Researcher: The target is the integrin-binding 1-like protein from Coleoidea, and the binder is a nanobody, numbered sequentially.

Target: MGQSSSCFTDRELEAYETATYLSRNEIHVAFKTFWNLDKANVSVDRNCALPMETIQSLPELKVNPFQDRICQVFSTNDNGALTFEDFLDMLSVFNDKSTLETKLEYAFRIYDFDDDKIISRSDIEQAILCLIKMNHPCDDDILSEEQIEFLIDKVMDEADMDIEDGIGYAEFCSLMRKKPEFLEYFSIRL

Starting binder: EVQLVESGGGLVQPGGSLRLSCAASGRIEVRTVLGWFRQAPGKGRELVASIRAVDDSTYYPDSVEGRFTISRDNAKRMVYLQMNSLRAEDTAVYYCAAMRIRGDYDEPDYWGQGTQVTVSS

Computed backbone of the complex, before any changes:
């Protein structure tokens, strides 16, 4: 016999539905997933913060080159650990029903590795290093410094970015509409 | 994106009451905190009340606690600030704001245009 949704009141479910792109069923799946990551602690406090490493054990996050930034951006504790509410907002933003505007807002924050609200050359370098590490996890030194700089230059040229100025959110949105492939990694399905 | 529009400001005598309203449109996140800030002439903006979107828990600084009450009507997409026992020092432009909880609450993500509250004899 399956378990009911009795761990949430109707008021709580209504609040979660209103605040996310998730259905009630998806909210229950999200909670079950979160609970399975740390049954002891979540059974005591369903909104306890789970460490980034625990969250990243999920296969859906392991395959994402930006998993560290995703956890950091959604962490209310500012340390990559996610509460259940953080986890719900993460799943909502990356849900297929999320709007392009919502995805752009969060993609900008994820690509802004130093959180200065400007995407600059150093942020592009970090993104490239994440992609290299994901594709070559056993060999962190596959590319020379000069090869990495060449890739940075190519990305900046394709994006028509001025390396000295960086870009803000409005320019980022214009760029992503022209080059939607840069949003490829911002979808998560449980 | 959240859009916020305030109303309800005005002139009131000391000891009087006002109720401010804020229409909040757009999708609110589970972690969203809605709030009211105020800015007196020549001063910075200060938080006067906040409410969490998910469970309606509230916070008030000492300067207004017991006098101000924040509330929400989710069906109408409204946030309210009931201000009682008003004092001259409550005179300010009041802003509705939306913020996501981070380790730092200093800068809301979204602001309304503000509504003037004047407490004067």
């Amino acid at each position: 016999m399956g378990q009911s949704s009795s761990c949430f009141t109707d008021r709580e479910l209504e609040a979660y539905e209103t605040a996310t792109y998730l259905s009630r069923n998806e909210i229950h799946v999200a909670f079950k997933t979160f609970w399975n990551l740390d049954k002891a602690n979540v059974s005591v406090d369903r909104n306890c913060a789970l460490p980034m490493e625990t969250i990243q054990s999920l296969p859906e996050l392991k395959v994402n080159p930006f998993q560290d930034r995703i956890c950091q951006v959604f962490s209310t504790n500012d340390n990559g650990a996610l509460t259940f509410e953080d986890f719900l907002d993460m799943l909502s933003v990356f849900n297929d029903k999320s709007t392009l505007e919502t995805k752009l807002e969060y993609a900008f924050r994820i690509y802004d590795f130093d959180d200065d609200k400007i995407i600059s050359r150093s942020d592009i370098e970090q993104a490239i290093l994440c992609l290299i590490k994901m594709n070559h996890p056993c060999d962190d030194d596959i590319l020379s410094e000069e090869q990495i700089e060449f890739l940075i230059d190519k990305v900046m040229d394709e994006a028509d970015m001025d390396i000295e100025d960086g870009i803000g959110y409005a320019e980022f949105c214009s760029l992503m509409r022209k080059k939607p492939e840069f949003l490829e990694y911002f979808s998560i399905r449980l | 994106e959240v859009q916020l529009v305030e109303s309800g400001g005005g002139l009131v005598q000391p000891g009087g009451s006002l109720r401010l309203s804020c229409a909040a449109s757009g999708r609110i996140e589970v972690r969203t905190v809605l709030g009211w800030f105020r800015q007196a002439p020549g001063k910075g903006r200060e938080l006067v009340a906040s409410i969490r979107a998910v469970d309606d828990s509230t916070y008030y600084p000492d300067s207004v606690e017991g006098r101000f009450t924040i509330s929400r009507d989710n069906a109408k997409r409204m946030v309210y600030l009931q201000m009682n026992s008003l004092r001259a020092e409550d005179t300010a432009v009041y802003y509705c704001a939306a913020m996501r909880i981070r380790g730092d609450y200093d800068e809301p993500d979204y602001w309304g245009q503000g509504t003037q509250v004047t407490v004067s004899s």

Modeller: All structures and binding effects here are computed, not measured.

Researcher: How does R100→Q in CDR3 alter the interaction?

Modeller: Predicted binding is about the same. The binder gives up a salt bridge with target E105 but also escapes the like charge of target R109, which now pairs with binder D109. These changes may cancel. The starting sequence remains the working design.

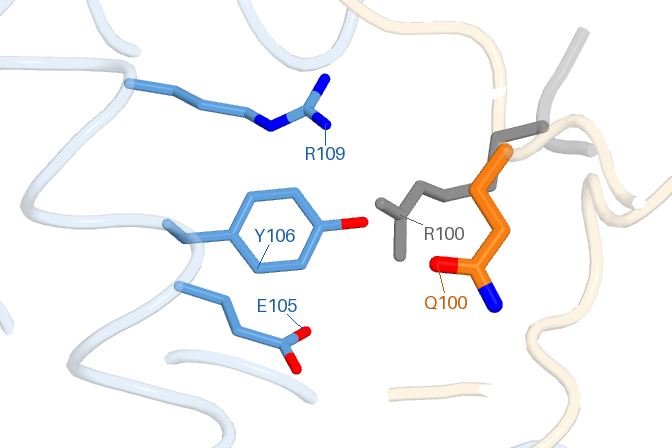
R100→Q near target E105, Y106 and R109, with the old side chain gray, the new orange and the target blue. Dashes in these pictures mark polar contacts in a single prediction; the discussion ignores those that don't recur across predictions.

Researcher: Is R52→N/D56→N/Y110→P likely to hurt?

Modeller: Yes, predicted binding weakens. The binder loses R52's salt bridge from CDR2 to target E85, and Y110's hydrogen bond from CDR3 to target E105. Position 56 has no steady contact either way. The lost bonds plausibly matter, but their effects can't be separated.

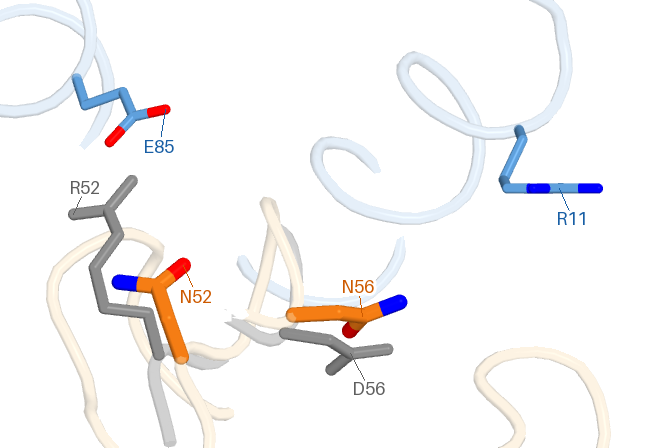
R52→N/D56→N with target R11 and E85.

Researcher: Does R27→N/V30→H/R100→Y hold on as well as the working design?

Modeller: No, it is predicted to hold far less well, with no reliable pose. In CDR1, R27 had lain against target T20 and Y21, and V30 against Y16, E85, L88 and D89. Histidine may be too bulky or polar there, though any of the mutations could be responsible.

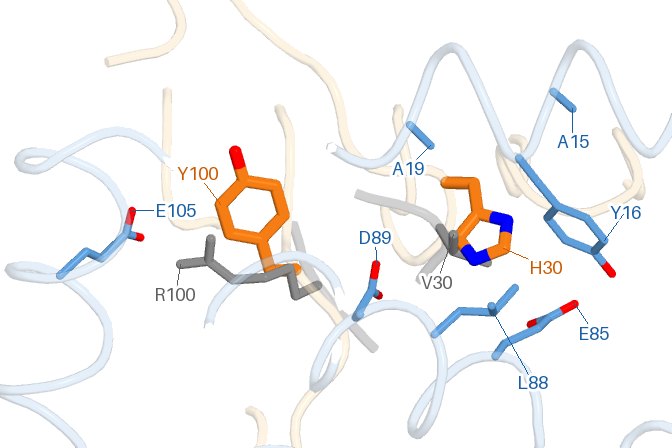
V30→H/R100→Y overlaid on the earlier pose, near target Y16, E85, D89 and E105.

Researcher: True or false: R27→Y/E29→L/R102→K changes binding very little.

Modeller: False; predicted binding improves. Binder Y27 rests against target Y21, V93 and T102 and hydrogen-bonds to D89 and S92. L29 keeps the packing against target D89 and Y106, losing a hydrogen bond but no longer setting one acid beside another. In CDR3, K102 has no steady contact, whereas R102 sat near target R109's like charge. Added packing and reduced repulsion may both help. This becomes the working design.

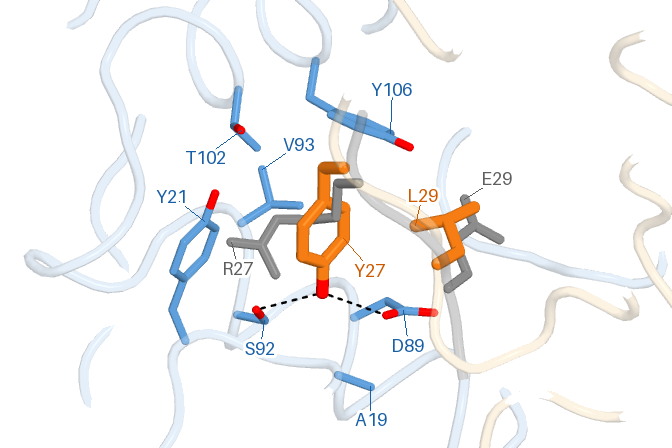
R27→Y/E29→L with the old binder overlaid on the new pose, near target Y21, D89, S92 and Y106.

Researcher: After D106→I, does the binder attach better?

Modeller: No, far less well in the prediction, which finds no convincing pose. Binder D106 has no steady target contact, so the interface doesn't explain this. It might support the shape of CDR3.

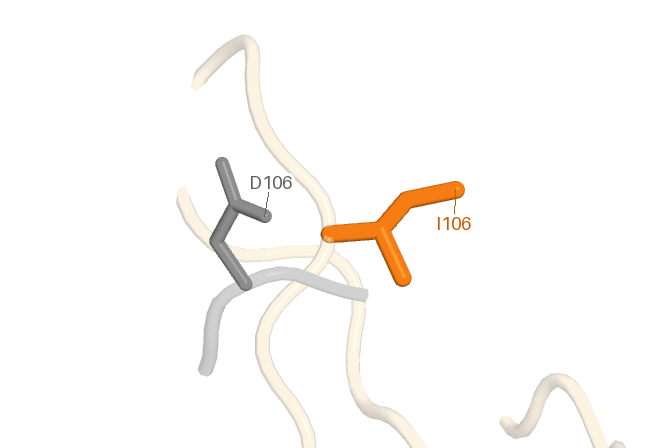
D106→I overlaid on the earlier pose.

Researcher: Does R31→T bind more tightly than the working design?

Modeller: Yes, tighter binding is predicted. Binder R31 had reached from CDR1 to the backbone of target F74 and S75 and formed a salt bridge with D86. The compact threonine packs against target T76 and E85 and hydrogen-bonds to D89. Binder R100 now bonds to target F74's backbone, suggesting that the shorter side chain makes room for it. T31 joins the working design.

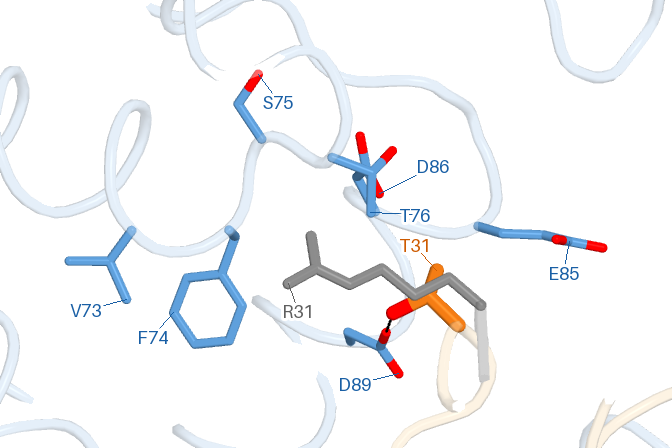
R31→T with target F74, T76, E85, D86 and D89.

Researcher: What does Y27→M/L29→R/K102→N do to the interaction?

Modeller: It diminishes the predicted interaction. Binder R29 gains a salt bridge with target E105, and N102 bonds to T76's backbone. But M27 lacks tyrosine's hydrogen bonds to target A19 and S92, and binder R100 leaves target F74. Together, the losses seem to outweigh the gains.

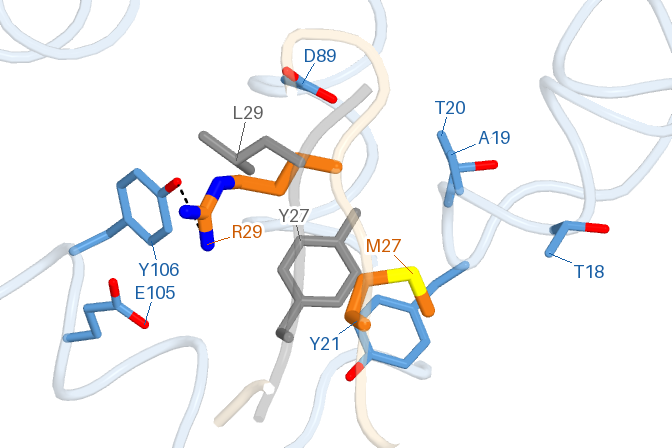
Y27→M/L29→R with target A19, Y21, E105 and Y106.

Researcher: Is V30→T likely to hurt?

Modeller: Yes, severely in the prediction, leaving no reliable pose. Binder V30 nestles against target Y16, A19 and E85 while its backbone bonds to D89. Threonine has nearly the same shape but replaces a methyl with a hydroxyl, which is probably costly to bury here.

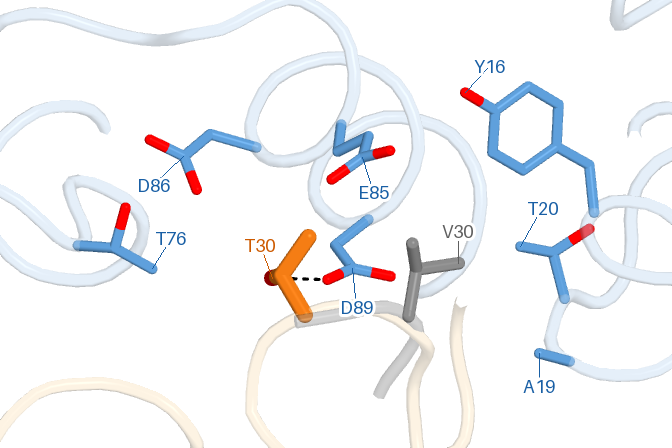
V30→T with target Y16, A19, E85 and D89.

Researcher: Does G103→D hold on as well as before?

Modeller: Yes, about as well by computation. This CDR3 position loses its backbone hydrogen bond with target T76, and aspartate finds no steady partner. That bond appears dispensable. The working design keeps glycine.

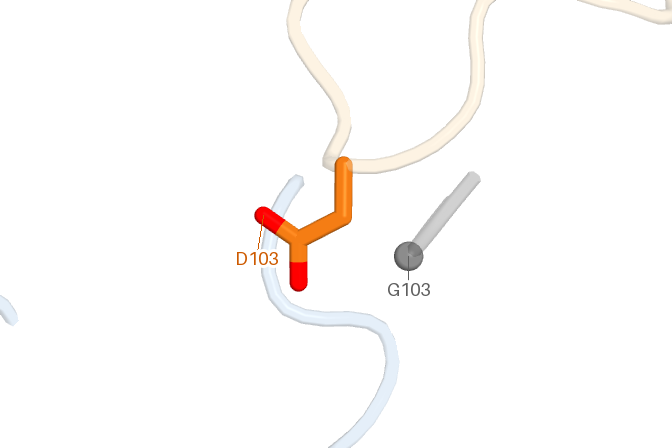
G103→D with the old binder overlaid on the new pose.

Researcher: True or false: I28→F changes binding very little.

Modeller: True, as predicted here. Either side chain at this CDR1 position only grazes target A19, so the ring adds no useful packing. Binder Y27 and V30 lose their contacts with that alanine at no evident cost. I28 stays.

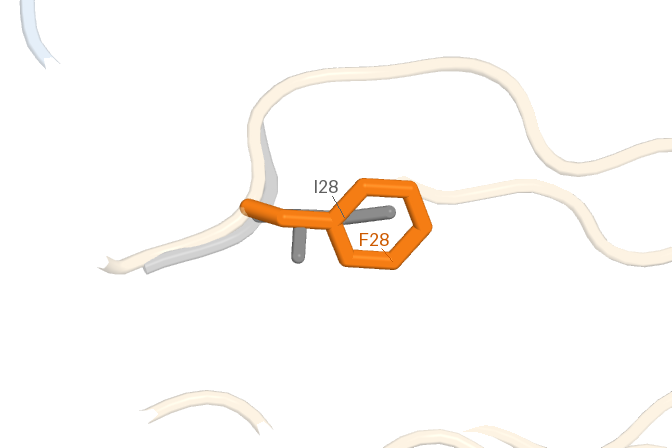
I28→F in the binder.

Researcher: After Y27→W/T31→I/I101→Y, does the binder attach better?

Modeller: No, predicted attachment is much poorer, and the pose is different. Binder W27 has no steady contact, and I31 loses the bonds to target D89. Y101 in CDR3, formerly an isoleucine brushing target T76, takes over Y27's site against target Y21, S92, V93 and T102. That site seems to suit tyrosine, but filling it from another loop doesn't rescue this mutant.

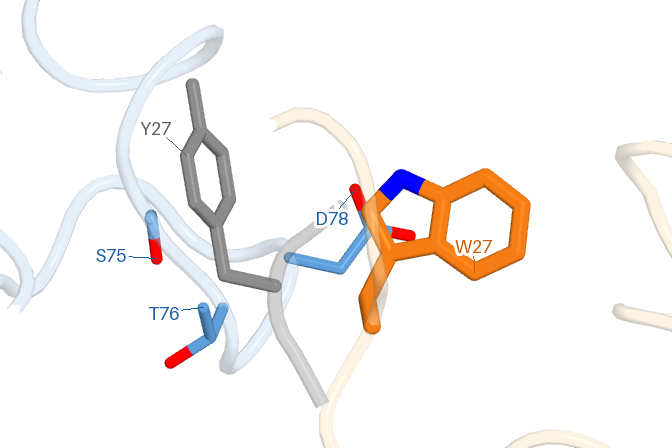
Y27→W with the old binder overlaid on the new pose, near target S75, T76 and D78.

Researcher: Does G103→L bind more tightly?

Modeller: No, predicted binding is far weaker, with no dependable pose. Aspartate was tolerated without the backbone bond to target T76, so losing that bond is an unlikely explanation. A bulky hydrophobic group may crowd the target loop or distort CDR3.

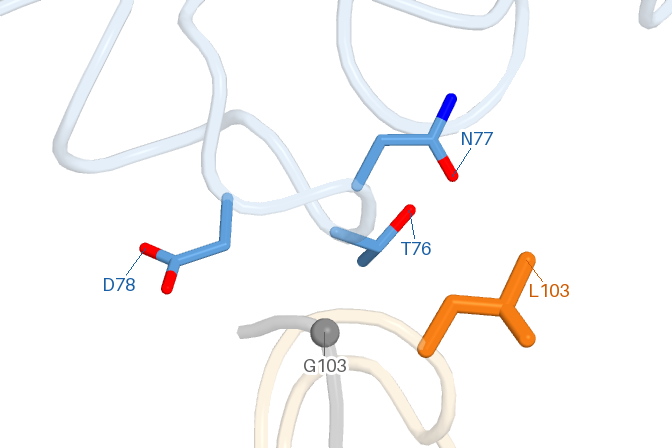
G103→L overlaid on the earlier pose, near target T76, N77 and D78.

Researcher: How does V30→I alter the interaction?

Modeller: The modelled interaction is essentially unaltered. Isoleucine preserves valine's contacts and also reaches target L88. Considering the threonine result, the site seems to accept slightly more bulk provided it is nonpolar. The working design keeps valine.

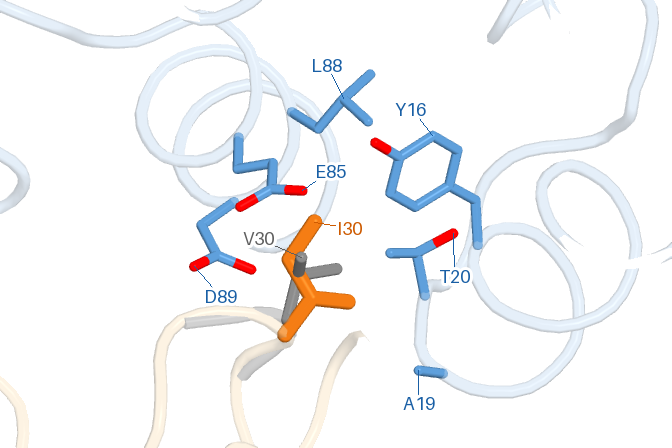
V30→I with target Y16, A19, E85 and L88.

Researcher: Is E107→R likely to hurt?

Modeller: No, it is predicted to help. Neither residue at this CDR3 position steadily touches the target, but binder I101 now packs against target T76 and D78. The effect may be indirect, through loop shape or a more positive charge near an acidic surface. R107 is carried forward.

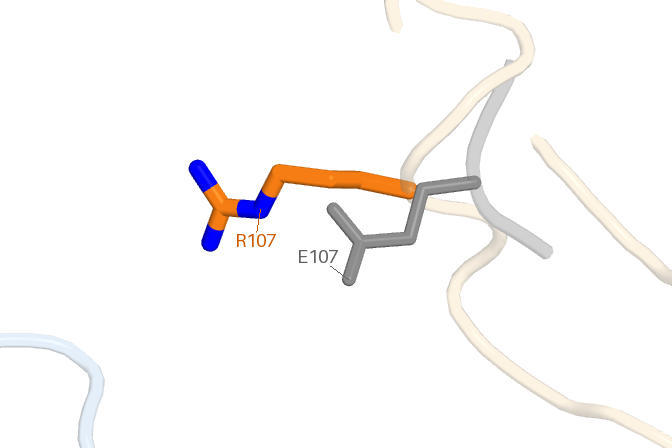
E107→R in the binder.

Researcher: Does V54→W hold on as well as before?

Modeller: No, the computed hold is much weaker. In CDR2, valine fits against target A15 and Y16. Tryptophan touches Y16 and E85 instead, while binder Y27 and V30 lose contact with target A19. The large ring probably pushes neighbouring contacts out of place.

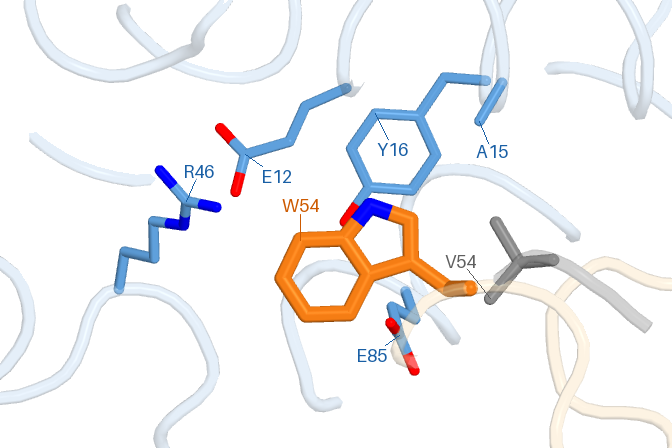
V54→W with target A15, Y16 and E85.

Researcher: True or false: T31→A changes binding very little.

Modeller: False; predicted binding deteriorates sharply and the pose shifts. Alanine keeps the backbone bond to target D89 but loses the side-chain bond and the packing on T76. Binder R100 also lets go of target F74 and D86. Smallness alone seems insufficient: threonine's hydroxyl and methyl probably help seat the loop.

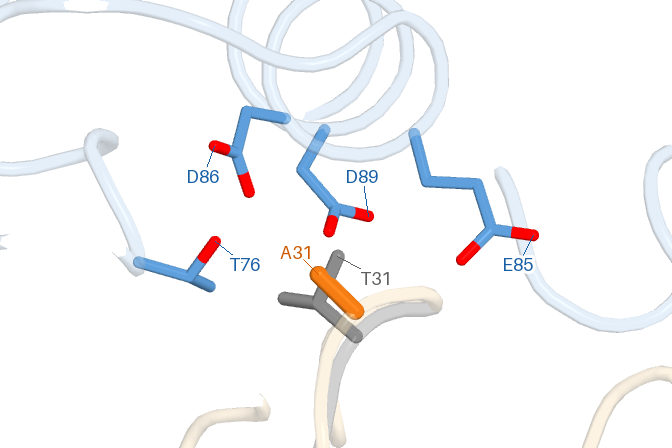
T31→A with target T76, E85, D86 and D89.

Researcher: After Y27→N, does the binder attach better?

Modeller: No, it is expected to attach far less well. The pose shifts, and asparagine lies against target T76, away from tyrosine's site at Y21, V93 and T102. Although it can hydrogen-bond, it probably lacks the reach and broad nonpolar face needed there.

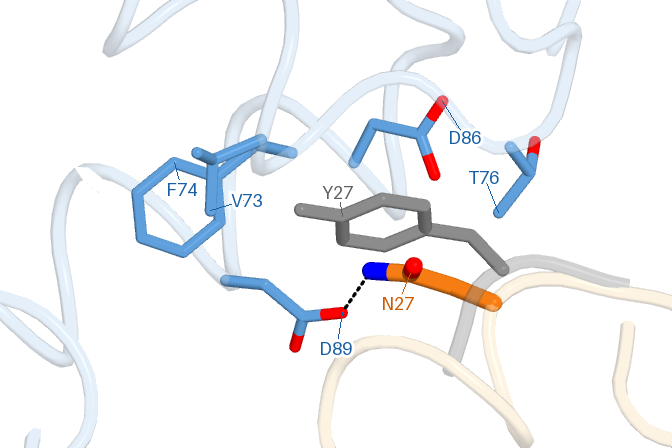
Y27→N with the old binder overlaid on the new pose, near target F74, T76 and D89.

Researcher: Does R100→L bind more tightly?

Modeller: No, predicted binding is far weaker. Binder R100 now forms salt bridges with target D86 and D89 and hydrogen-bonds to the backbone of V73 and F74. Leucine can do neither and only skims target Y106 and R109. Glutamine was probably tolerated earlier because binder R31 then occupied this acidic site, so a position's importance can depend on its neighbours.

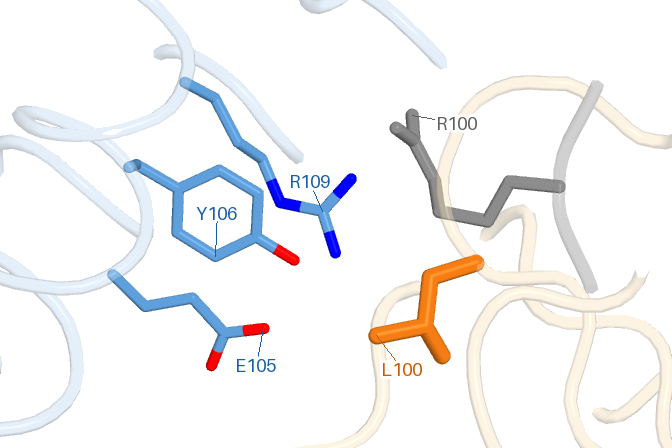
R100→L with the old binder overlaid on the new pose, near target E105, Y106 and R109.

Researcher: Which design is best overall?

Modeller: The one carrying R27→Y/E29→L/R31→T/R102→K/E107→R. It is predicted to bind far better than the start, with a confidently modelled interface.

Final binder: EVQLVESGGGLVQPGGSLRLSCAASGYILVTTVLGWFRQAPGKGRELVASIRAVDDSTYYPDSVEGRFTISRDNAKRMVYLQMNSLRAEDTAVYYCAAMRIKGDYDRPDYWGQGTQVTVSS

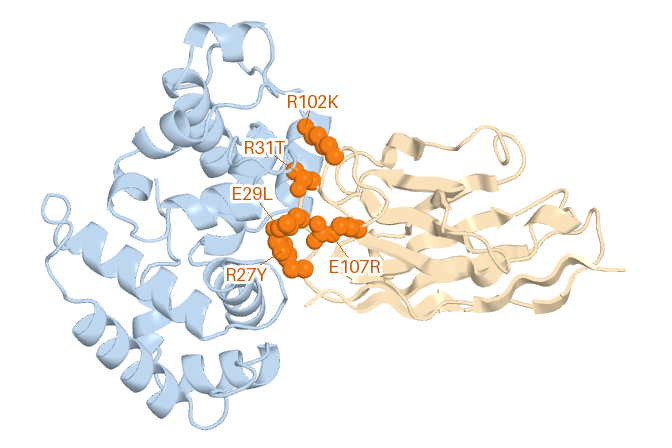
The final complex, with the target pale blue, the binder pale orange and the mutated side chains as orange spheres.

Researcher: What does this target want from a binder?

Modeller: The predictions favor an interface carried by binder positions 27, 30, 31 and 100. They favor tyrosine at 27 against target Y21, S92, V93 and T102; valine or isoleucine at 30 against target Y16 and A19; threonine at 31 bonding to target D89; and arginine at 100 pairing with target D86 and D89. Compact V54 and, indirectly, D106 and R107 support these. Binder L29 on target Y106, R52 on target E85 and Y110 on target E105 also look worth keeping, though none is tested alone.

The predictions argue against a short polar residue at binder position 27, polarity at 30, alanine at 31, a large ring at 54, and hydrophobic replacements at 100, 103 or 106.